# Fitting a minibinder to the edge of a β-sheet

An exposed β-strand offers backbone hydrogen bonds to any partner that can line up beside it, but these bonds say little about sequence. A specific binder must also fit its side chains to the surrounding mix of polar and nonpolar groups, and pay for the water it displaces. Here a 67-residue minibinder meets such a site on antibiotic biosynthesis monooxygenase from Methanoculleus bourgensis. All structures and effects described are computed, with each model judged at its binding interface, and none is measured.

Target sequence: MAEREPVYTTGIWLVNPGREEEFIAAWKEFAEWTSRLGGGSLEVLLLQDAEQPQRFVSVGPWKDVPAIRAWRSTPEFGAFMQRAKELCTGIHPAIMKPVVRIGERS

Starting binder: SNSLGLKKAFIELPQNGFLKVMAESFEDAAEKARQDPDVRARLKKAPLTVTIEINGETRKFELPKLQ

Predicted starting complex, target first:
């Protein structure tokens, strides 16, 4: 039985300077809720740019695009996005497929 | 001629993305969106329709593809 490769949501988050810790905490809580929806066994990351501390990149795996759409339809997603609009000057999301993986579990 | 008023413009981007900029007008906000590096990267591939809100009024702009 062949398994389909996961898809990924990514985001570039441009946070208001001085509100980075609030953003990290809010993102973490939302990611923890997201992980409880069930889904991938893969790591979810929020990365902070070492030279531009207001700039963050997120990466999260999903079973498929319908799962992303369902997630984006939740009240919890809406609430987090309202919080993000307060904390950020911009957000650039994308949906991506993996094209190279090293160290993938067998 | 003596306008000092910059207004907060909220610019909706695809996939629930957004930008907030200070702008004198809808046209100014659209131009500032065109200058954003990530928006420019998208415009190299295709035109982009953005929705801009200022003071409760909403307008749509098509940002043309870059060369």
């Amino acid at each position: 039985m062949a398994e389909r490769e996961p898809v990924y949501t990514t985001g570039i988050w441009l946070v208001n300077p001085g509100r980075e810790e609030e953003f990290i905490a809010a993102w973490k809580e939302f990611a923890e809720w997201t992980s409880r929806l069930g889904g991938g066994s893969l790591e979810v990351l929020l990365l902070q740019d070492a030279e531009q501390p207001q700039r963050f990149v997120s990466v999260g795996p999903w079973k498929d695009v319908p799962a992303i759409r369902a997630w984006r339809s939740t009240p919890e997603f809406g609430a987090f996005m309202q919080r993000a609009k307060e904390l950020c000057t911009g957000i650039h999301p994308a949906i991506m497929k993996p094209v190279v993986r090293i160290g993938e579990r067998s | 001629s003596n306008s000092l008023g910059l207004k907060k413009a909220f610019i909706e981007l695809p996939q629930n993305g957004f930008l907030k900029v200070m702008a004198e007008s809808f046209e100014d906000a659209a131009e500032k969106a065109r200058q954003d590096p990530d928006v420019r990267a998208r415009l190299k591939k295709a035109p982009l329709t953005v929705t801009i809100e200022i003071n409760g009024e909403t307008r749509k702009f098509e940002l043309p593809k870059l060369q």

The site comprises the target's strand from T89 to P93, the preceding loop residue C88, and a helix bearing M81, A84 and K85. The binder's second strand runs alongside, with backbone hydrogen bonds from its F18 to target I91 and from its K20 to target T89. Each mutant is built on, and compared with, the best design so far, called the template. Substitutions always refer to the binder.

## Mutant 1: F10→A/F18→V

In the binder's first strand, F10 rests against target K85. In the second, F18 lies against target K85, C88, G90 and I91.

Together the substitutions are predicted to weaken binding, and the starting design remains the template. The mutant cannot be placed on the target with confidence. Removing both rings probably sacrifices too much nonpolar surface, although their shares cannot be separated.

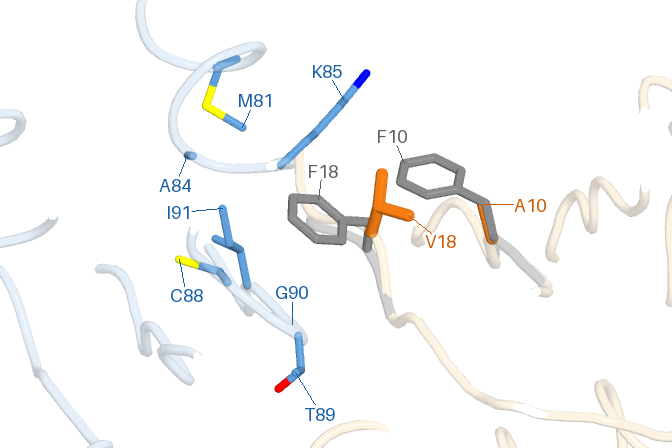
F10→A/F18→V, laid onto the earlier design's pose near target K85, C88 and I91, with old side chains gray, new ones orange and target residues blue. These views use one predicted model apiece and draw its polar contacts as dashes; the description keeps to bonds found in a majority of the models.

## Mutant 2: D38→V

D38, in the binder's second helix, lies against target H92.

Predicted affinity rises sharply, and this mutant becomes the template. Valine keeps the contact with H92, while binder Q15 draws away from target P93 and A94. A carboxylate is costly to strip of water, so a small nonpolar group probably sits more comfortably against the histidine ring, with target I12 nearby.

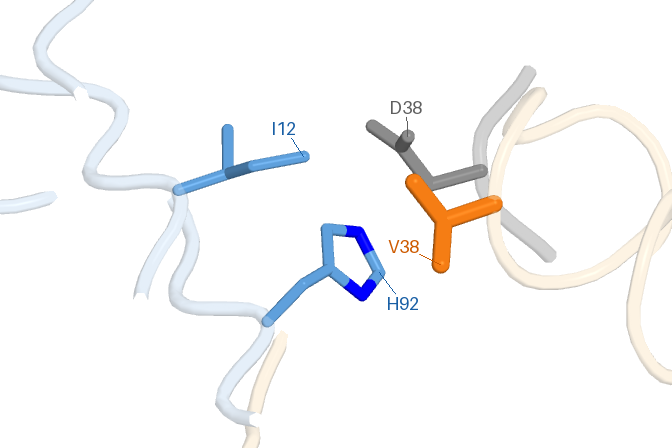
D38→V beside target I12 and H92.

## Mutant 3: L19→M/V39→F

Binder L19, in the pairing strand, brushes target T89, G90 and H92. V39, in the second helix, just reaches that same histidine.

The pair is predicted to impair binding severely and is discarded. M19 grazes only T89 and G90, F39 finds no lasting contact, and binder D36 loses its hydrogen bond to target H92. Either new side chain may disturb the fit around the histidine.

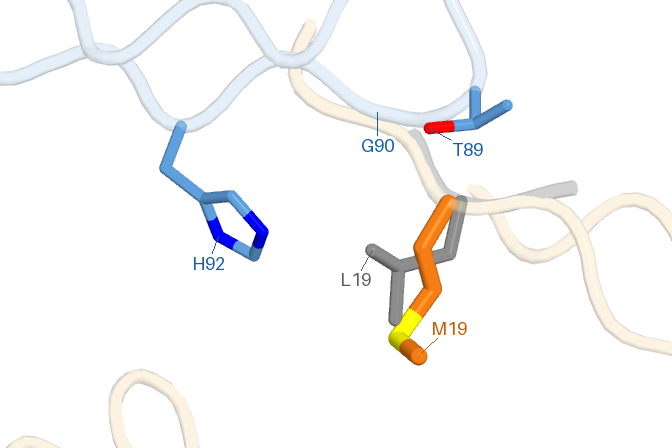
L19→M near target T89, G90 and H92.

## Mutant 4: F18→L

The ring of binder F18 spans target K85, C88, G90 and I91. Leucine is also hydrophobic, but smaller and branched.

Predicted affinity falls steeply, so F18 stays. L18 retains the backbone bond to I91 and still meets K85 and I91, but loses C88 and G90. Hydrophobicity alone seems insufficient where a broad, flat group can cover more surface.

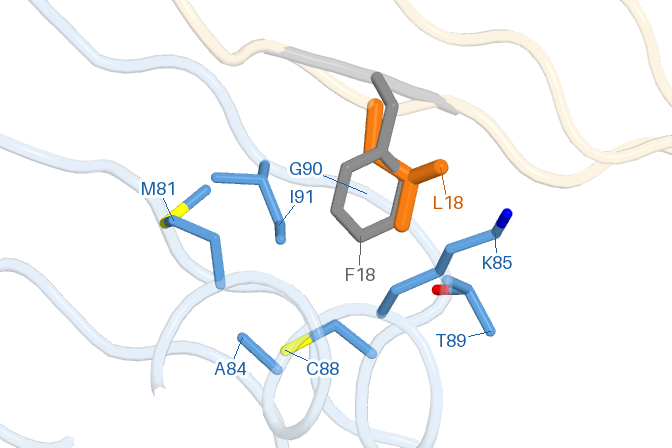
F18→L among target K85, C88, G90 and I91.

## Mutant 5: G17→M

G17, in the binder's pairing strand, makes only glancing contact with target I91 and P93.

The mutant is far inferior by the score and is set aside. No reliable bound arrangement emerges. Glycine may be needed because space is tight, or because it permits backbone angles that methionine disfavors.

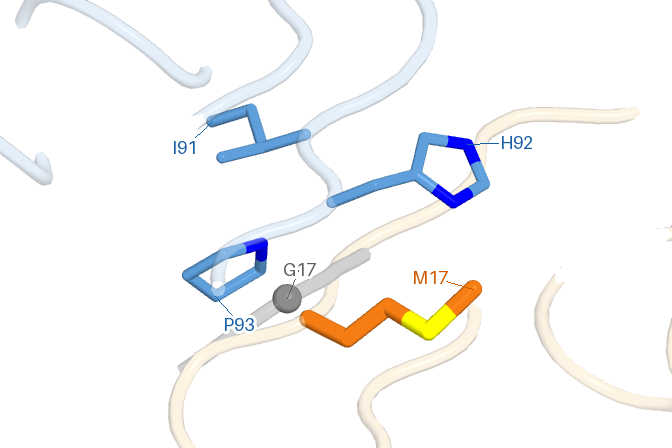
G17→M near target I91, H92 and P93.

## Mutant 6: Q15→W/L19→Q

Binder loop residue Q15 skims target R72, P93, A94 and I95, while L19 lightly touches T89, G90 and H92.

This combination is predicted to weaken binding greatly, leaving the template unchanged. W15 lies against target H92 and hydrogen-bonds to it, but Q19 no longer reaches that residue, and binder N16 loses target F77. A new hydrogen bond does not guarantee a better interface, and either substitution could be responsible for the loss.

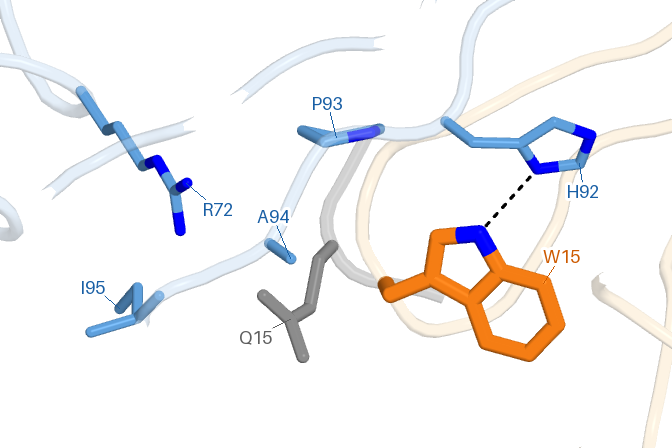
Q15→W with target R72, H92, P93, A94 and I95.

## Mutant 7: F18→Q

A flexible amide replaces the binder ring that covers target K85, C88, G90 and I91.

A large fall in predicted affinity follows, and the mutant is dropped. Q18 preserves the backbone bond to I91, but otherwise rests only against K85. As with leucine, strand pairing survives while coverage shrinks, and a polar group is probably ill suited to this largely nonpolar patch.

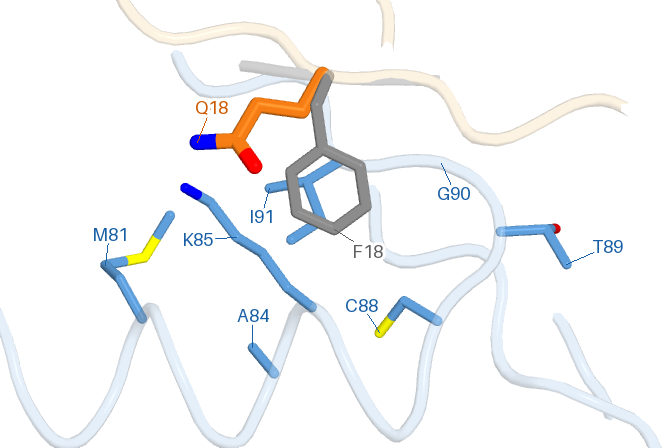
F18→Q beside target K85, C88, G90 and I91.

## Mutant 8: Q15→N/F18→W

Binder Q15, loosely touching target R72 and P93 to I95, is shortened. F18, against target K85, C88, G90 and I91, is enlarged.

The pair is predicted to strengthen binding, and both substitutions pass into the new template. W18 keeps the phenylalanine's contacts and backbone bond, and adds target A84 and T89. N15 only grazes P93, and binder N16 loses target F77. The wider reach of the indole is a plausible source of the gain, but this mutant does not isolate it.

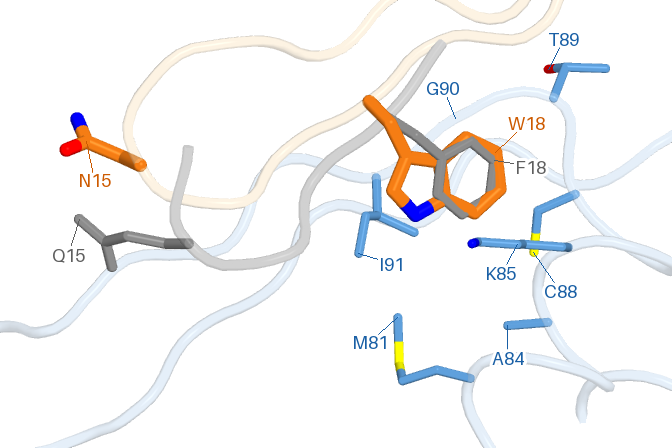
F18→W/Q15→N with target A84, K85, C88, T89, G90 and I91.

## Mutant 9: Q67→N

Q67, the binder's last residue, has no persistent contact with the target.

Predicted affinity is essentially unchanged, and the template keeps glutamine. N67 is equally uninvolved, so shortening this amide probably alters little that the target encounters.

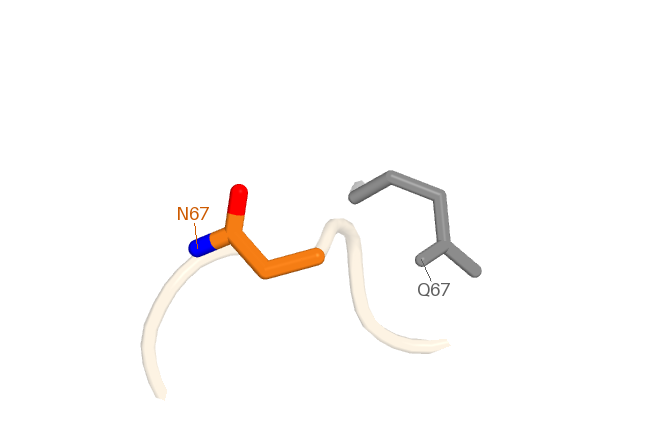
Q67→N, with no target residue close enough to draw.

## Mutant 10: L4→A

L4 lies in a loop near the binder's amino terminus and does not steadily engage the target.

The mutant is about level with the template by the score and is not adopted. Alanine makes no stable contact either, suggesting that the leucine's bulk contributes little to the interface.

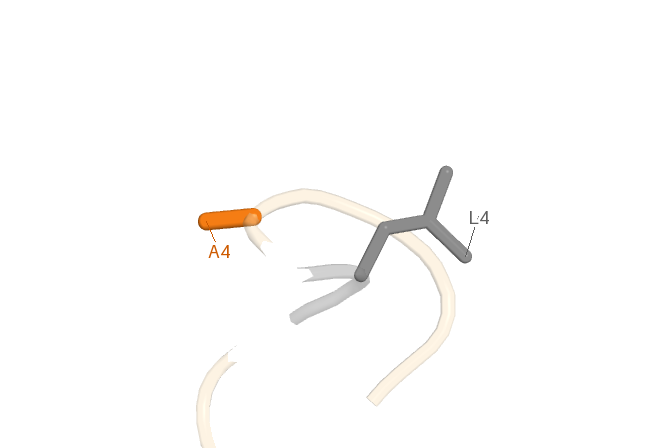
L4→A, too far from the target for any of its residues to appear.

## Mutant 11: W18→F/K20→F

Binder W18 covers target A84, K85 and C88 through I91. K20 pairs with and rests against target T89, and also hydrogen-bonds to the backbone of K85.

These substitutions are predicted to impair binding, and neither is kept. F18 gains target M81 but gives up A84 and T89. F20 contacts K85 and T89 and preserves strand pairing, yet has no amino group to bond to the K85 backbone. Both the smaller ring and the missing bond may contribute.

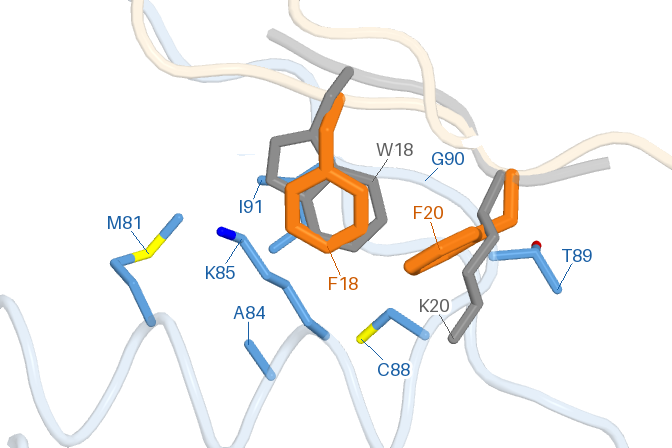
W18→F/K20→F near target M81, A84, K85 and T89.

## Mutant 12: F10→L/W18→F

Binder F10 and W18 both lean on target K85, and W18 extends over A84 and C88 through I91.

Predicted affinity drops heavily, and the template stands. L10 scarcely reaches K85, while F18 adds M81 but loses T89. Binder E12 forms a salt bridge with K85 and binder N16 regains target F77, without making up the deficit. Aromatic cover of the lysine may be worth more than an ion pair competing with water.

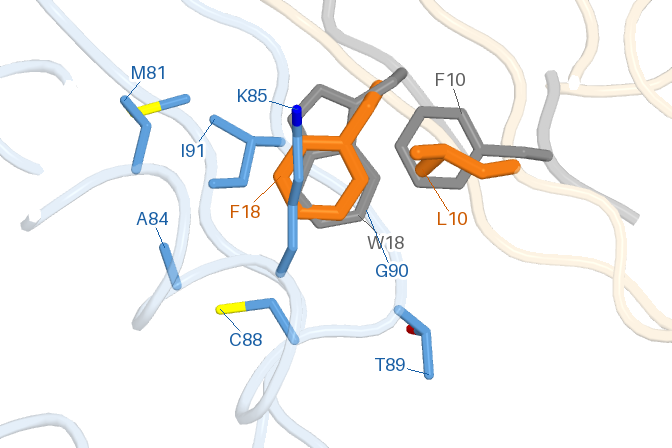
W18→F/F10→L around target M81, A84, K85 and I91.

## Mutant 13: W18→F/E24→A

The reduction of binder W18, which spans target A84, K85 and C88 through I91, now accompanies a change at E24, a loop residue without steady target contact.

The mutant is inferior by the score and is not retained. F18 loses A84 and T89, and A24 remains out of contact. This is the clearest suggestion that tryptophan outperforms phenylalanine here, although an indirect effect of E24→A cannot be excluded.

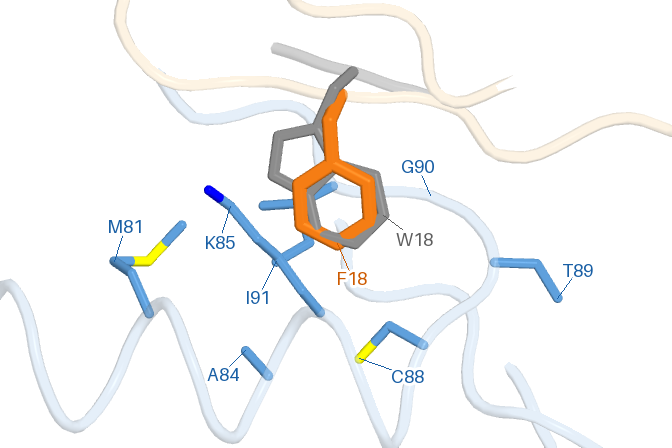
W18→F with target A84, K85, C88, T89, G90 and I91.

## Mutant 14: D36→E

Binder loop residue D36 hydrogen-bonds to target H92. Glutamate has the same charge and an extra methylene group.

The substitution is predicted to weaken binding markedly, so aspartate stays. The model no longer settles on a trustworthy pose. Because charge is conserved, the likely explanation is geometric: the shorter side chain may place its carboxylate just where the histidine requires it.

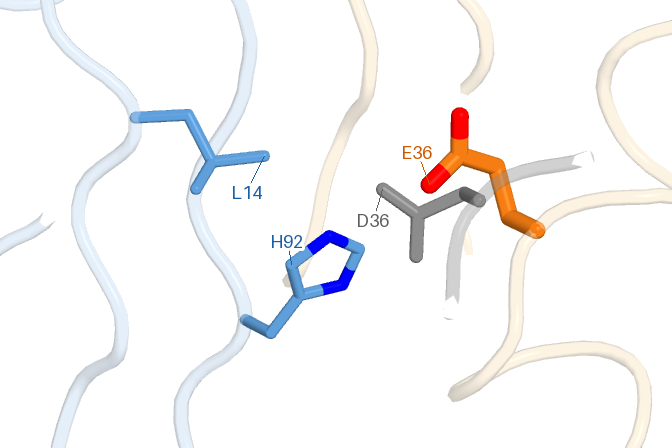
D36→E near target L14 and H92.

## Mutant 15: L19→V/K20→R

Binder L19 lightly contacts target L14, T89, G90 and H92. K20 pairs with target T89 and bonds to the K85 backbone.

Predicted affinity falls a long way, and both substitutions are rejected. V19 no longer reaches L14. R20 stays paired with T89 but loses the bond to K85, and binder D36 loses its bond to H92. A new salt bridge from binder E53 to target K85 does not compensate. Similar residues may thus differ enough in shape to displace hydrogen bonds, though neither substitution can be singled out.

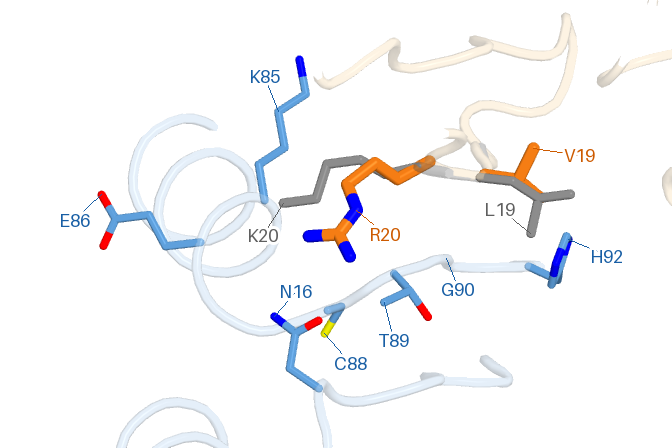
K20→R/L19→V with target K85, T89, G90 and H92.

## Mutant 16: W18→N

A small amide replaces the binder indole lying across target A84, K85 and C88 through I91.

This is predicted to impair binding badly, and W18 is retained. N18 keeps the backbone bond but contacts only K85 and I91, while binder K20 gains a hydrogen bond to the backbone of target E86. As with leucine and glutamine, the probable cost is the surface left uncovered.

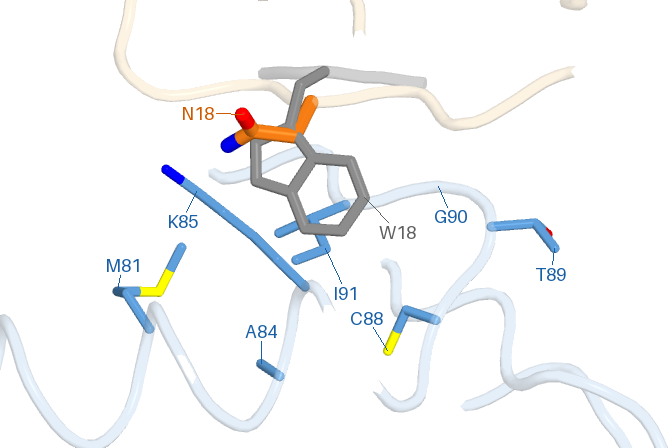
W18→N among target A84, K85, C88, G90 and I91.

## Mutant 17: L19→H

Binder L19, with its light contacts to target L14, T89, G90 and H92, is now changed on its own.

By the score, the mutant is greatly inferior, and leucine stays. Its position on the target is uncertain. The leucine's slight contacts do not explain so large an effect. Its shape may support the binder around target H92, which would also fit the mutants carrying methionine, glutamine or valine here.

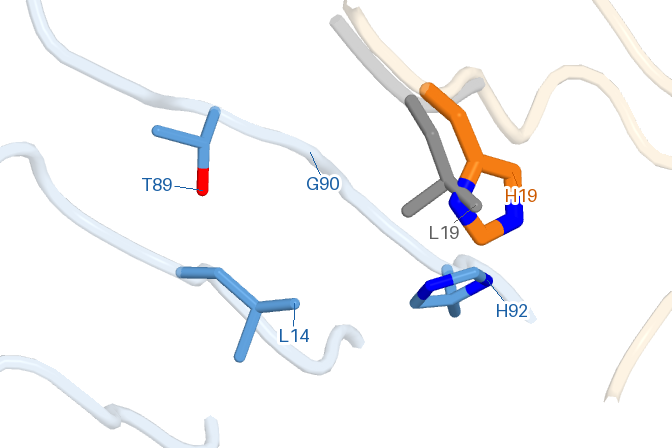
L19→H near target L14, T89, G90 and H92.

## Mutant 18: V38→D

Binder V38, resting against target H92, reverts to the original aspartate.

Predicted affinity declines sharply, so the template keeps valine. D38 still contacts H92, just as it did at the start. The result mirrors mutant 2 in a different background and supports the inference that this contact favors a nonpolar group over a carboxylate.

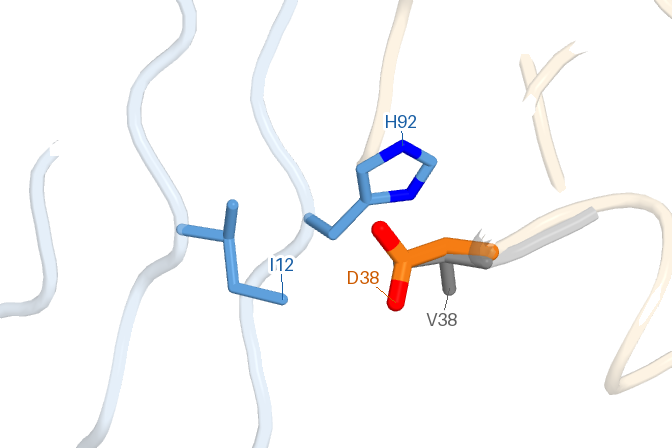
V38→D beside target I12 and H92.

## Mutant 19: F10→I

Binder F10 lies against target K85. Isoleucine preserves its nonpolar character but lacks the ring.

The change is predicted to weaken binding and is not carried forward. I10 has no lasting target contact, although binder E12 again forms a salt bridge with K85. Consistent with the mutants carrying alanine or leucine here, the phenyl ring probably reaches the lysine better than an aliphatic group does.

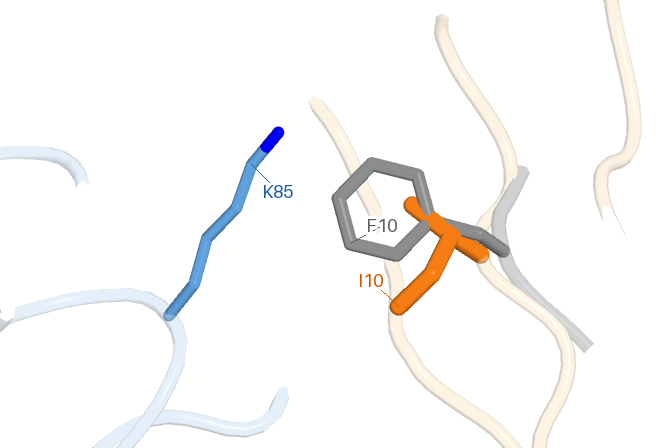
F10→I next to target K85.

## What the target asks of a binder

The best design is mutant 8, which carries Q15→N/F18→W/D38→V. It is far superior to the start by the score, and its interface is modelled with confidence.

Final binder: SNSLGLKKAFIELPNNGWLKVMAESFEDAAEKARQDPVVRARLKKAPLTVTIEINGETRKFELPKLQ

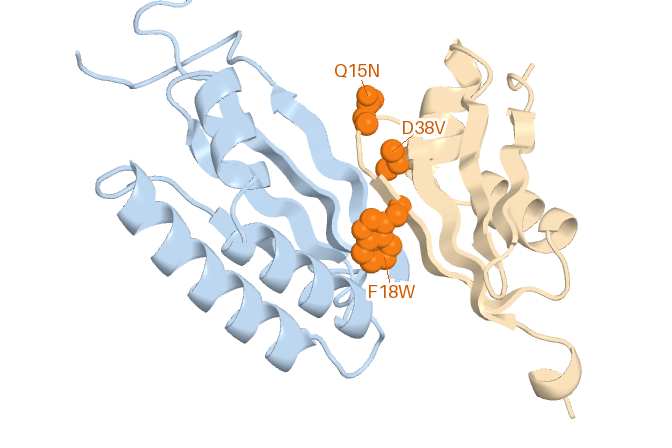
The final complex, with the target pale blue, the binder pale orange and side chains that differ from the start shown as orange spheres.

The predictions favor a binder strand paired through positions 18 and 20 with target I91 and T89. Position 18 calls for a broad aromatic side chain, apparently best supplied by tryptophan, to cover target A84, K85 and C88 through I91. Phenylalanine at position 10 adds contact with K85. Lysine at position 20 bonds to that residue's backbone, though it was never varied alone.

At target H92, the predictions favor a short hydrogen-bonding aspartate at binder position 36 and a nonpolar valine at 38. Glycine 17 and leucine 19 are best preserved despite their light contacts, whereas positions 4 and 67 tolerate the changes tried. The models argue against smaller or polar residues at 18, aliphatic ones at 10, a longer acid at 36 and a carboxylate at 38, and against giving up aromatic contact with target K85 for a salt bridge.